# Substitutions in a nanobody against a Lunatimonas DUF86 domain-containing protein

Target sequence: MKKFNDRESLAAVSALLVAVQRSIQYVRENSMEDFFQNEMLREAIFYQLFVISEKIGSVDRFFLDRYDYPWYQLTSFRKLMFNEKFDIRLEAVWQMIEKDFPNLEKTLLLMKSKEFPNRVS

Starting nanobody: EVQLLESGGGLVQPGGSLRLSCAASGRTVSDYSMAWFRQAPGKERELVSEILRGIPLGYADSVKGRFTISRDNSKNTLYLQMNSLKPEDTAVYYCNAARYPNKRIHHYWGQGTLVTVSS

The predicted pose of the binder on its target:
Amino acid sequence: MKKFNDRESLAAVSALLVAVQRSIQYVRENSMEDFFQNEMLREAIFYQLFVISEKIGSVDRFFLDRYDYPWYQLTSFRKLMFNEKFDIRLEAVWQMIEKDFPNLEKTLLLMKSKEFPNRVS
Amino acid sequence: EVQLLESGGGLVQPGGSLRLSCAASGRTVSDYSMAWFRQAPGKERELVSEILRGIPLGYADSVKGRFTISRDNSKNTLYLQMNSLKPEDTAVYYCNAARYPNKRIHHYWGQGTLVTVSS
């Protein structure tokens, strides 16, 4: 059997999963109005989105290609957050976490269990 | 393979409105990230608005409050409603769709539709 460079991809998938789960928790424990009015909550959520946009690039395409998820969308937030001429909609950020991230979590959990059932040295 | 065809451009006076359409063919794009870009003569192409799974992600500062992005998945079509048009909105408007289904990101661009805002 051929060994892949699984350690880097597993670390990235694990970091992605933690950031996605934290984002879901923040939305579950707060309201959209809290998000609009609470700078600390906004910074916490945007930090998780930044982590997600960074770590997706560290997952080997071999694993990403096996799951039908729009992975490209995860890189958009970093680009949009740092575009000084673009006004990202806070409502869109909240809705994405509410409506999409549960599916992303399920996909990452499935990937982790199916592709990395045990640590491989 | 996806083909994108923009339409709805034309000549309009300041303060007027236009609705751009981008019809996608060859495959359903409901799972794609879609966006409008524009390029004025002598300027770099700029992002106008992006929509993901029916959720508008935002707008360029220069068009906020005046433009609205939307999509109709039943017609496989992306829209840009442009209100209160200004001469600085004059540009070629391009439709973009993107997906990451395999080893490479697939970007699809239309040929563009010209919008001219002139008194």
């Amino acid at each position: 059997m051929k060994k892949f460079n699984d350690r880097e991809s597993l670390a990235a998938v694990s970091a992605l999963l933690v950031a996605v789960q934290r984002s879901i928790q923040y939305v579950r424990e707060n309201s959209m109005e809290d998000f609009f009015q609470n700078e600390m909550l906004r910074e916490a959520i945007f930090y998780q989105l930044f982590v997600i946009s960074e770590k997706i690039g560290s997952v080997d395409r071999f694993f990403l290609d096996r799951y039908d998820y729009p992975w490209y969308q995860l890189t958009s937030f970093r680009k949009l957050m740092f575009n000084e001429k673009f006004d990202i909609r806070l409502e869109a950020v909240w809705q994405m976490i509410e409506k999409d991230f549960p599916n992303l979590e399920k996909t990452l959990l499935l990937m982790k269990s199916k592709e990395f059932p045990n640590r491989v040295s | 393979e996806v083909q994108l065809l923009e339409s709805g451009g034309g000549l309009v006076q300041p303060g007027g409105s236009l609705r751009l359409s981008c019809a996608a063919s060859g495959r359903t794009v409901s799972d794609y990230s879609m966006a409008w870009f524009r390029q004025a003569p002598g300027k770099e192409r700029e992002l106008v608005s992006e929509i993901l799974r029916g959720i508008p992600l935002g707008y360029a500062d220069s068009v906020k409050g005046r433009f609205t992005i939307s999509r109709d998945n039943s017609k496989n079509t992306l829209y840009l409603q442009m209100n209160s048009l200004k001469p600085e909105d004059t540009a070629v408007y391009y439709c973009n769709a993107a997906r990451y289904p395999n080893k490479r990101i697939h970007h699809y661009w239309g040929q563009g539709t010209l919008v001219t805002v002139s008194s």

The site combines helical surfaces with a short strand at target residues Phe86 to Ile88. Around that strand, the nanobody's Leu57, Tyr59 and Asp61 make backbone hydrogen bonds to the target's Arg89, Asp87 and Lys85, respectively. Nanobody Leu52 rests against target Gln73 and Met96, while CDR3 residues Tyr100 and Ile105 meet target Tyr72.

All structures and binding outcomes here are predicted by computer, not measured. Numbering runs sequentially along each chain, without an antibody scheme. Each design alters the incumbent, the best nanobody so far.

## p.Tyr100Phe and p.Asn102Lys

Together, p.Tyr100Phe and p.Asn102Lys are predicted to destabilize the complex severely. In the incumbent's CDR3, Tyr100 lies against target Tyr72 and Asn102 grazes target Asp65. The new design has no reliable placement, so the lost hydroxyl and the added charge both remain suspects.

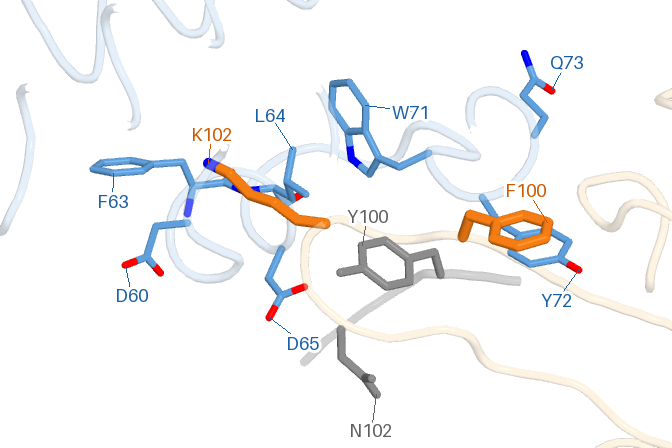
p.Tyr100Phe and p.Asn102Lys overlaid on the incumbent's pose near target Asp65 and Tyr72, with old side chains gray, new ones orange and target residues blue. Dashes in these pictures mark polar contacts in a single prediction; the text follows the consensus of the predictions, so the two can differ.

## p.Glu50Ile and p.Leu57Lys

The CDR2 pair p.Glu50Ile and p.Leu57Lys is expected to hurt. Glu50 only brushes the target, whereas Leu57 sits against target Leu80. A charged lysine may suit that hydrophobic neighbor poorly, but the pose becomes uncertain and neither substitution is isolated.

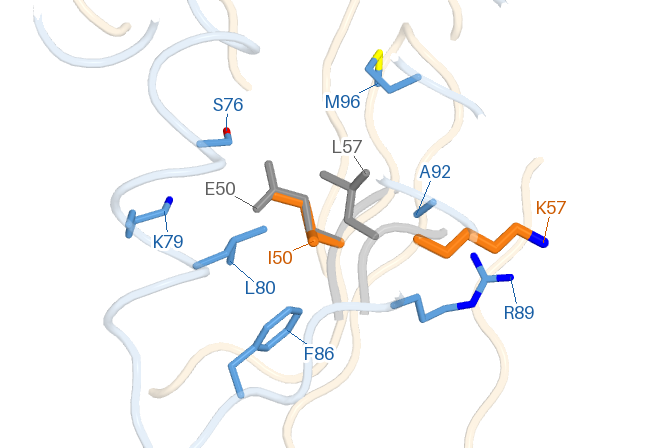
p.Leu57Lys and p.Glu50Ile overlaid on the incumbent's pose near target Ser76, Leu80 and Phe86.

## p.Arg99Lys and p.Asn102Thr

Combining p.Arg99Lys and p.Asn102Thr in CDR3 is predicted to be neutral. Neither arginine nor lysine at 99 holds a steady contact, and Thr102 merely skims target Asp65 and Asp68. Elsewhere, nanobody Ile55 leaves target Gln95 at no evident cost. The incumbent stays.

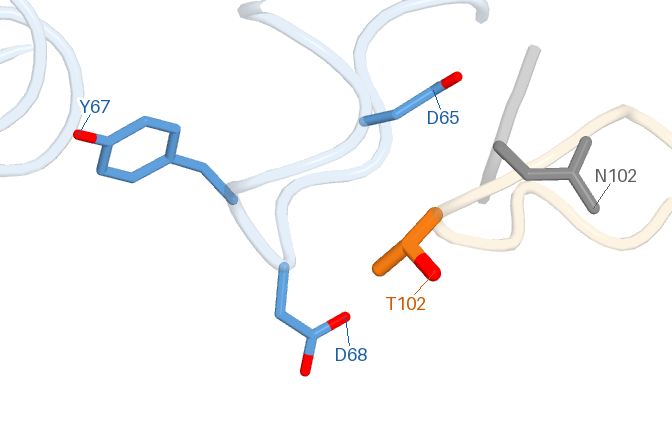
p.Asn102Thr beside target Asp65 and Asp68.

## p.Leu52Ile and p.Asn102Ser

With p.Leu52Ile and p.Asn102Ser, the design falls far behind in the prediction and has no dependable pose. Isoleucine branches closer to the backbone than leucine, which could spoil CDR2's fit against target Gln73 and Met96. Position 102 is peripheral, but a role for serine cannot be excluded.

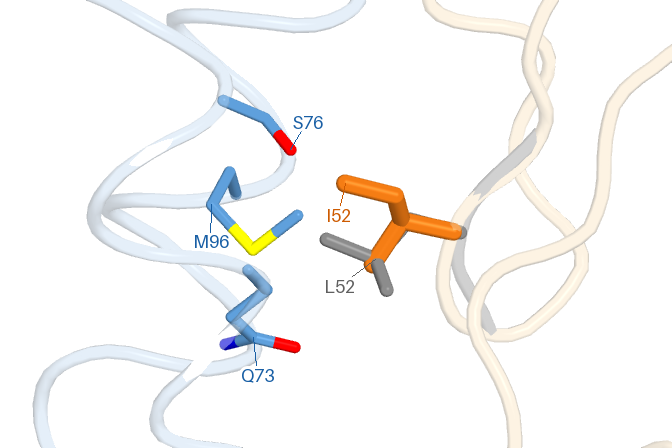
p.Leu52Ile overlaid on the incumbent's pose near target Gln73 and Met96.

## p.Asp31Asn

In CDR1, p.Asp31Asn is predicted to stabilize the complex. Aspartate has no steady partner, whereas asparagine hydrogen-bonds to target Asp68 and rests on target Pro70. The likely reason is that an amide can donate a hydrogen bond to an acid that would repel aspartate. Nanobody Tyr100 also gains contact with target Arg61, although Ile55 and Pro56 lose some packing. This design becomes the incumbent.

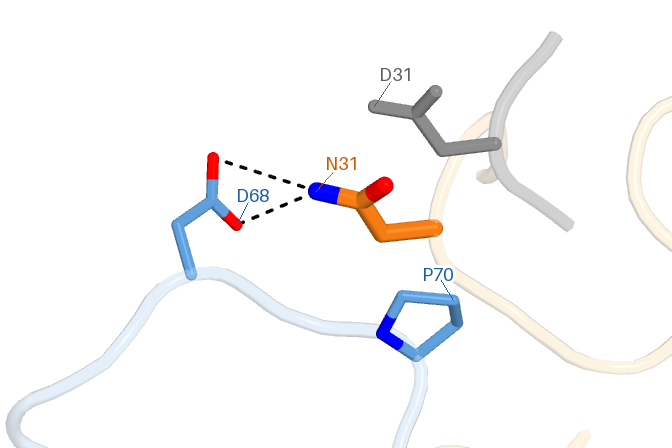
p.Asp31Asn beside target Asp68 and Pro70.

## p.Leu57Tyr

On its own, p.Leu57Tyr is predicted to be strongly deleterious. The incumbent's leucine meets target Leu80 while its backbone pairs with target Arg89. With tyrosine, no trustworthy pose emerges. Given the earlier lysine design, this position seems to prefer a compact, nonpolar side chain.

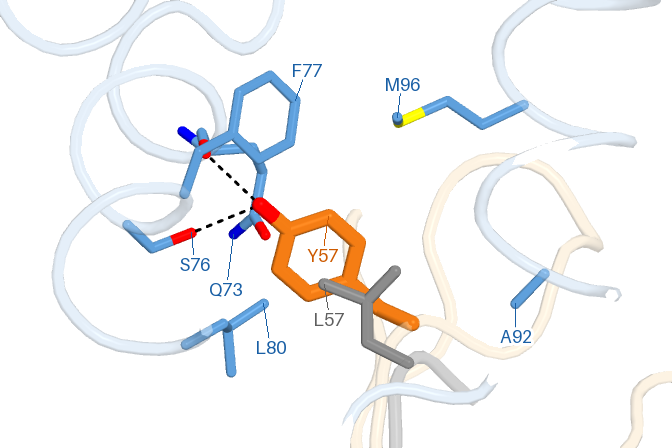
p.Leu57Tyr among target Phe77, Leu80, Ala92 and Met96.

## p.Leu52Phe and p.Lys103Arg

Introducing p.Leu52Phe and p.Lys103Arg is expected to help. Phe52 keeps leucine's contacts with target Gln73 and Met96 and extends to Pro70 and Asp100, suggesting that the broad ring fills this surface better. Nanobody Glu50 gains a hydrogen bond to target Gln73, and Ile55 and Tyr59 gain packing. In CDR3, Lys103 just reaches target Arg61, while Arg103 has no steady partner. The contacts point to Phe52, though this pair cannot settle the credit. Both substitutions carry forward.

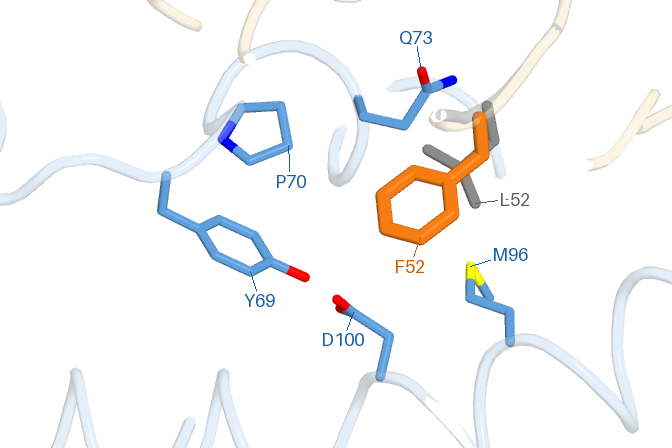
p.Leu52Phe among target Pro70, Gln73, Met96 and Asp100.

## p.Glu50Ser and p.Gly58Lys

A large destabilization is predicted for p.Glu50Ser with p.Gly58Lys, and the pose is unresolved. The incumbent's Glu50 hydrogen-bonds to target Gln73 and Ser76, which serine may be too short to reach. Gly58 lies alongside the target's strand, where lysine may lack room. Either could be responsible.

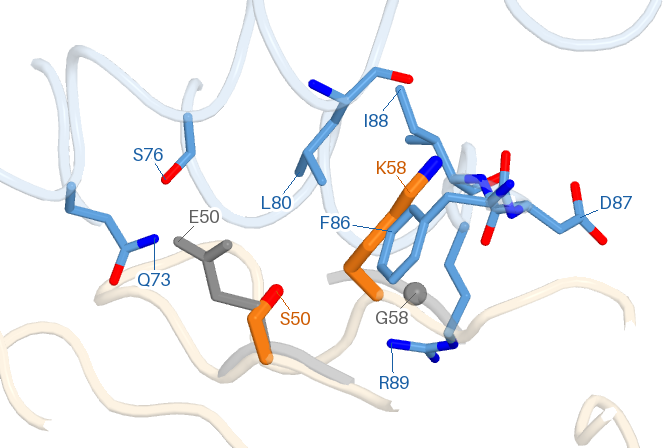
p.Gly58Lys and p.Glu50Ser overlaid on the incumbent's pose near target Gln73, Ser76 and Phe86 to Arg89.

## p.Asn31Thr

The p.Asn31Thr design comes out behind in the prediction. Threonine loses the hydrogen bond to target Asp68 and only grazes target Pro70. In CDR3, Arg103 gains packing and His107 loses it. Asparagine's advantage therefore seems to involve the amide's reach as well as its lack of charge.

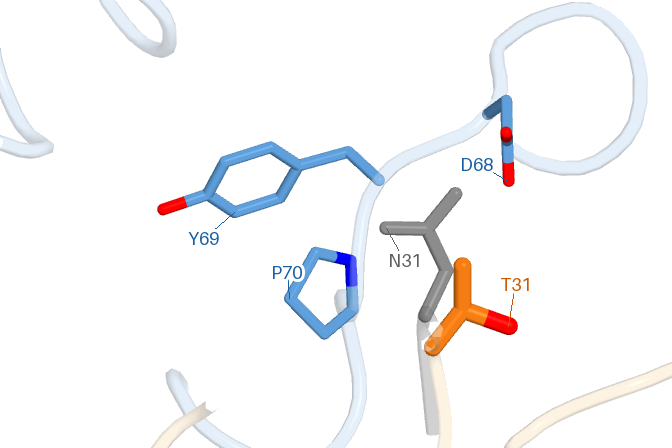
p.Asn31Thr near target Asp68 and Pro70.

## p.Tyr59Phe

Although it removes only a hydroxyl, p.Tyr59Phe is expected to hurt badly. The backbone hydrogen bond to target Asp87 survives, but packing against target Arg89 disappears. The hydroxyl may help seat this CDR2 ring against the arginine.

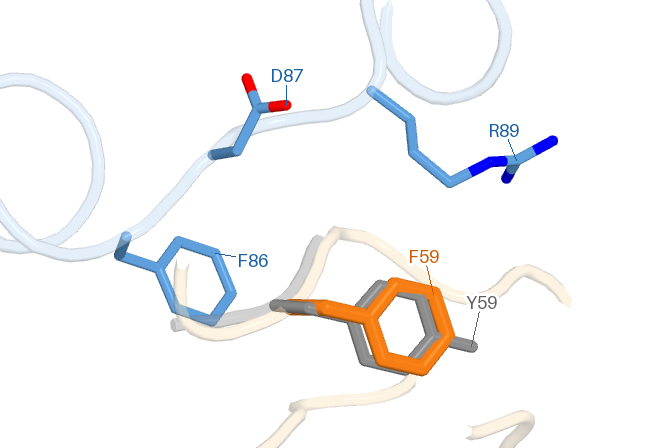
p.Tyr59Phe beside target Asp87 and Arg89.

## p.Tyr32Ser and p.Tyr59Asp

Pairing p.Tyr32Ser with p.Tyr59Asp is predicted to be highly deleterious, leaving no credible pose. Tyr32 in CDR1 has no steady target contact. Asp59 removes the ring that meets target Arg89 and puts an acid near target Asp87, making it the likelier cause, though an unproven one.

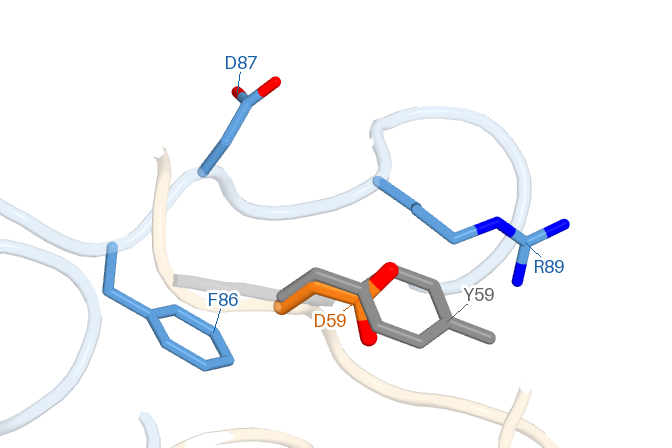
p.Tyr59Asp overlaid on the incumbent's pose near target Asp87 and Arg89.

## p.Ile105Pro

In CDR3, p.Ile105Pro is predicted to be beneficial. Isoleucine rests on target Tyr72, whereas proline has no steady contact in this design, so contacts do not explain the gain. Proline's restricted backbone might steady the loop. It joins the incumbent.

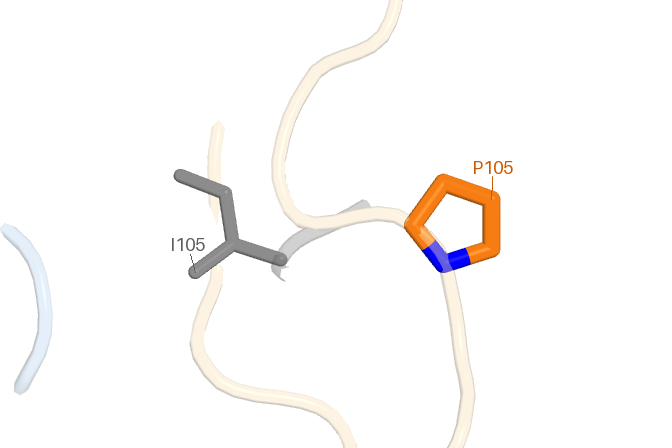
p.Ile105Pro with the previous nanobody overlaid on the new pose, and no target residue near enough to draw.

## p.Tyr59Ala and p.Tyr100Thr

The prediction puts p.Tyr59Ala with p.Tyr100Thr far behind. Ala59 retains the backbone bond to target Asp87 but loses target Arg89. Tyr100 spans target Arg61, Leu64, Trp71 and Tyr72, of which threonine keeps only Tyr72. Both smaller side chains give up packing, and their shares of the loss are unknown.

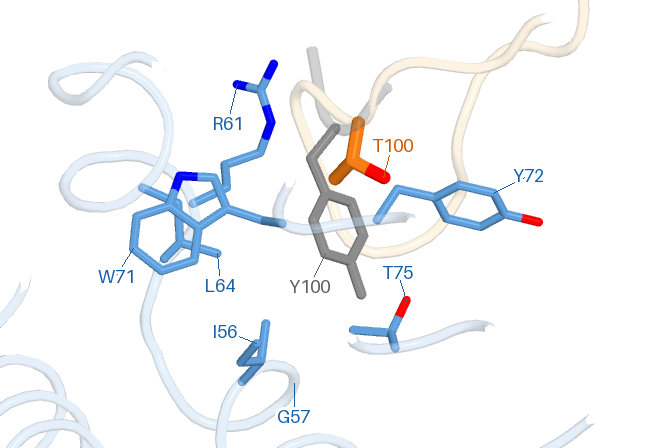
p.Tyr100Thr near target Arg61, Leu64, Trp71 and Tyr72.

## p.His106Arg

The CDR3 substitution p.His106Arg is predicted to destabilize the complex sharply. Neither side chain holds a steady target contact, although nanobody Tyr100 loses its packing with target Arg61. Charge repulsion or a shifted loop could contribute, but the contacts hardly explain so large an effect.

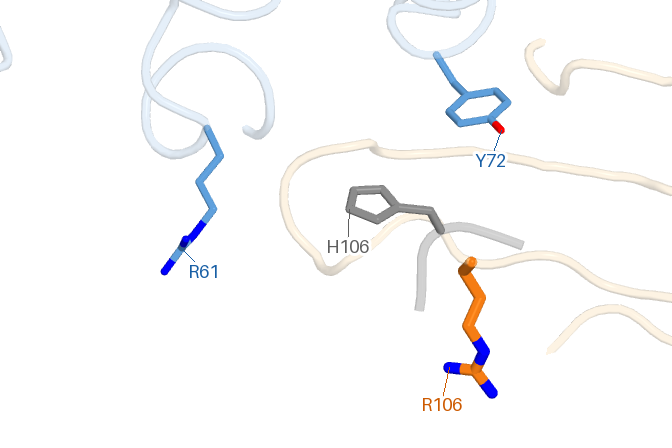
p.His106Arg near target Arg61 and Tyr72.

## p.Tyr32Asn and p.Pro101Glu

Together, p.Tyr32Asn and p.Pro101Glu come out ahead in the prediction. Asn32 brushes target Gln73 just as tyrosine does. Unlike proline, Glu101 comes close to target Arg61, whose opposite charge may attract it. Nanobody Arg103 gains packing on that arginine, while His107 loses packing on target Tyr72. Both substitutions enter the incumbent, with the credit undivided.

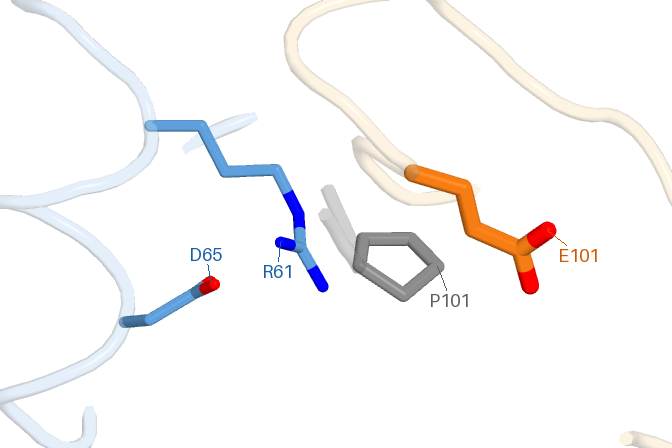
p.Pro101Glu near target Arg61 and Asp65.

## p.Ile55Gly and p.Tyr100Phe

The combination of p.Ile55Gly and p.Tyr100Phe is expected to hurt greatly, and its pose is uncertain. Glycine removes the CDR2 side chain that covers target Ala92 and Gln95. Phenylalanine strips the hydroxyl from the ring facing target Leu64, Trp71 and Tyr72. Both Phe100 designs fare poorly, but each carries another substitution.

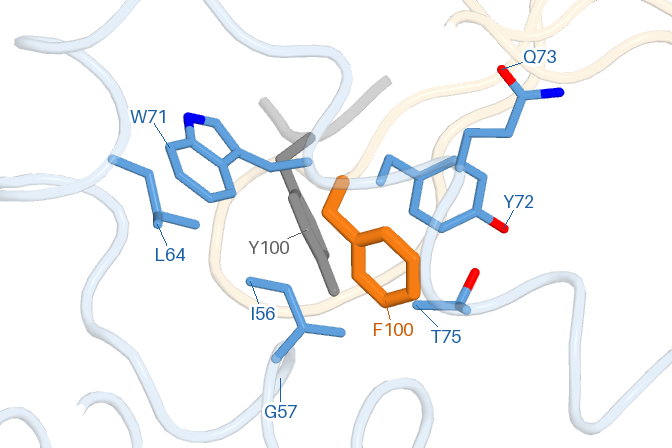
p.Tyr100Phe overlaid on the incumbent's pose near target Leu64, Trp71 and Tyr72.

## p.Phe52Leu

The reversion p.Phe52Leu is predicted to be strongly deleterious. Leucine keeps target Gln73 but loses Pro70, Met96 and Asp100. The hydrogen bonds from nanobody Asn31 to target Asp68 and from Glu50 to target Gln73 also vanish, as does Ser33's packing. This isolates phenylalanine's value in the incumbent and suggests that it supports neighboring contacts too.

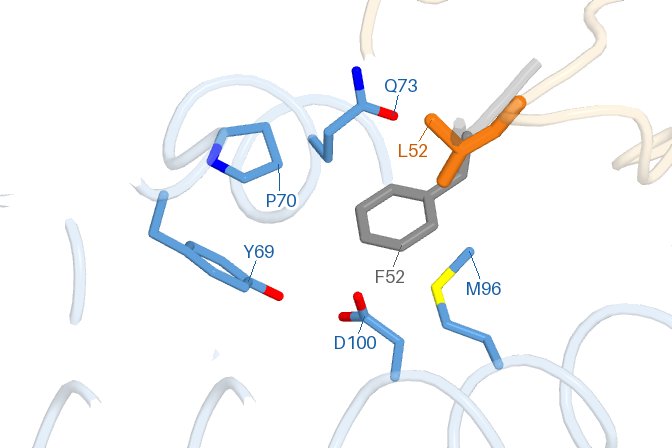
p.Phe52Leu among target Pro70, Gln73, Met96 and Asp100.

## The resulting nanobody

The best design carries p.Asp31Asn, p.Tyr32Asn, p.Leu52Phe, p.Pro101Glu, p.Lys103Arg and p.Ile105Pro. It comes out far ahead of the start in the prediction, with a confidently modelled interface.

Final sequence: EVQLLESGGGLVQPGGSLRLSCAASGRTVSNNSMAWFRQAPGKERELVSEIFRGIPLGYADSVKGRFTISRDNSKNTLYLQMNSLKPEDTAVYYCNAARYENRRPHHYWGQGTLVTVSS

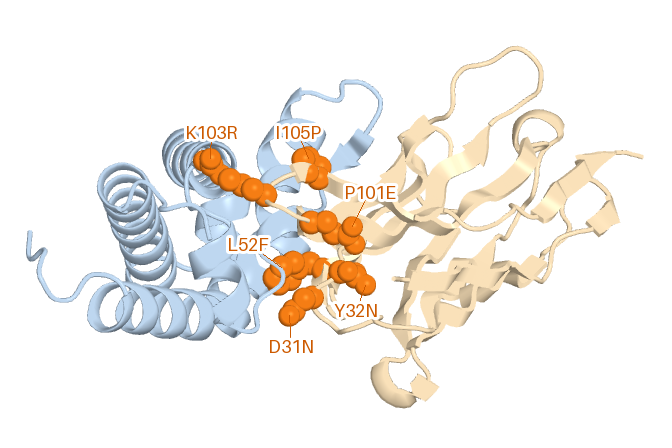
The whole final complex, with the target pale blue, the nanobody pale orange and side chains that differ from the start as orange spheres.

## What this target wants

The predictions favor an interface centered on CDR2. Nanobody position 52 wants phenylalanine across target Pro70, Gln73, Met96 and Asp100, position 57 a leucine against target Leu80, and position 59 a tyrosine against target Arg89. Backbone pairing around the target's strand persists in the best design, as do salt bridges from nanobody Arg53 and Lys64 to target Asp100 and Asp87, respectively. In CDR1, an amide at 31 suits target Asp68.

Paired substitutions give weaker support for keeping the hydrogen-bonding Glu50, hydrophobic Ile55, small Gly58 and aromatic Tyr100, and for Glu101 near target Arg61. Proline is favored at 105, and it does rest on target Tyr72 in the final model.

The predictions argue against aspartate or threonine at 31, a return to leucine at 52, tyrosine at 57, even the conservative phenylalanine at 59, and arginine at 106.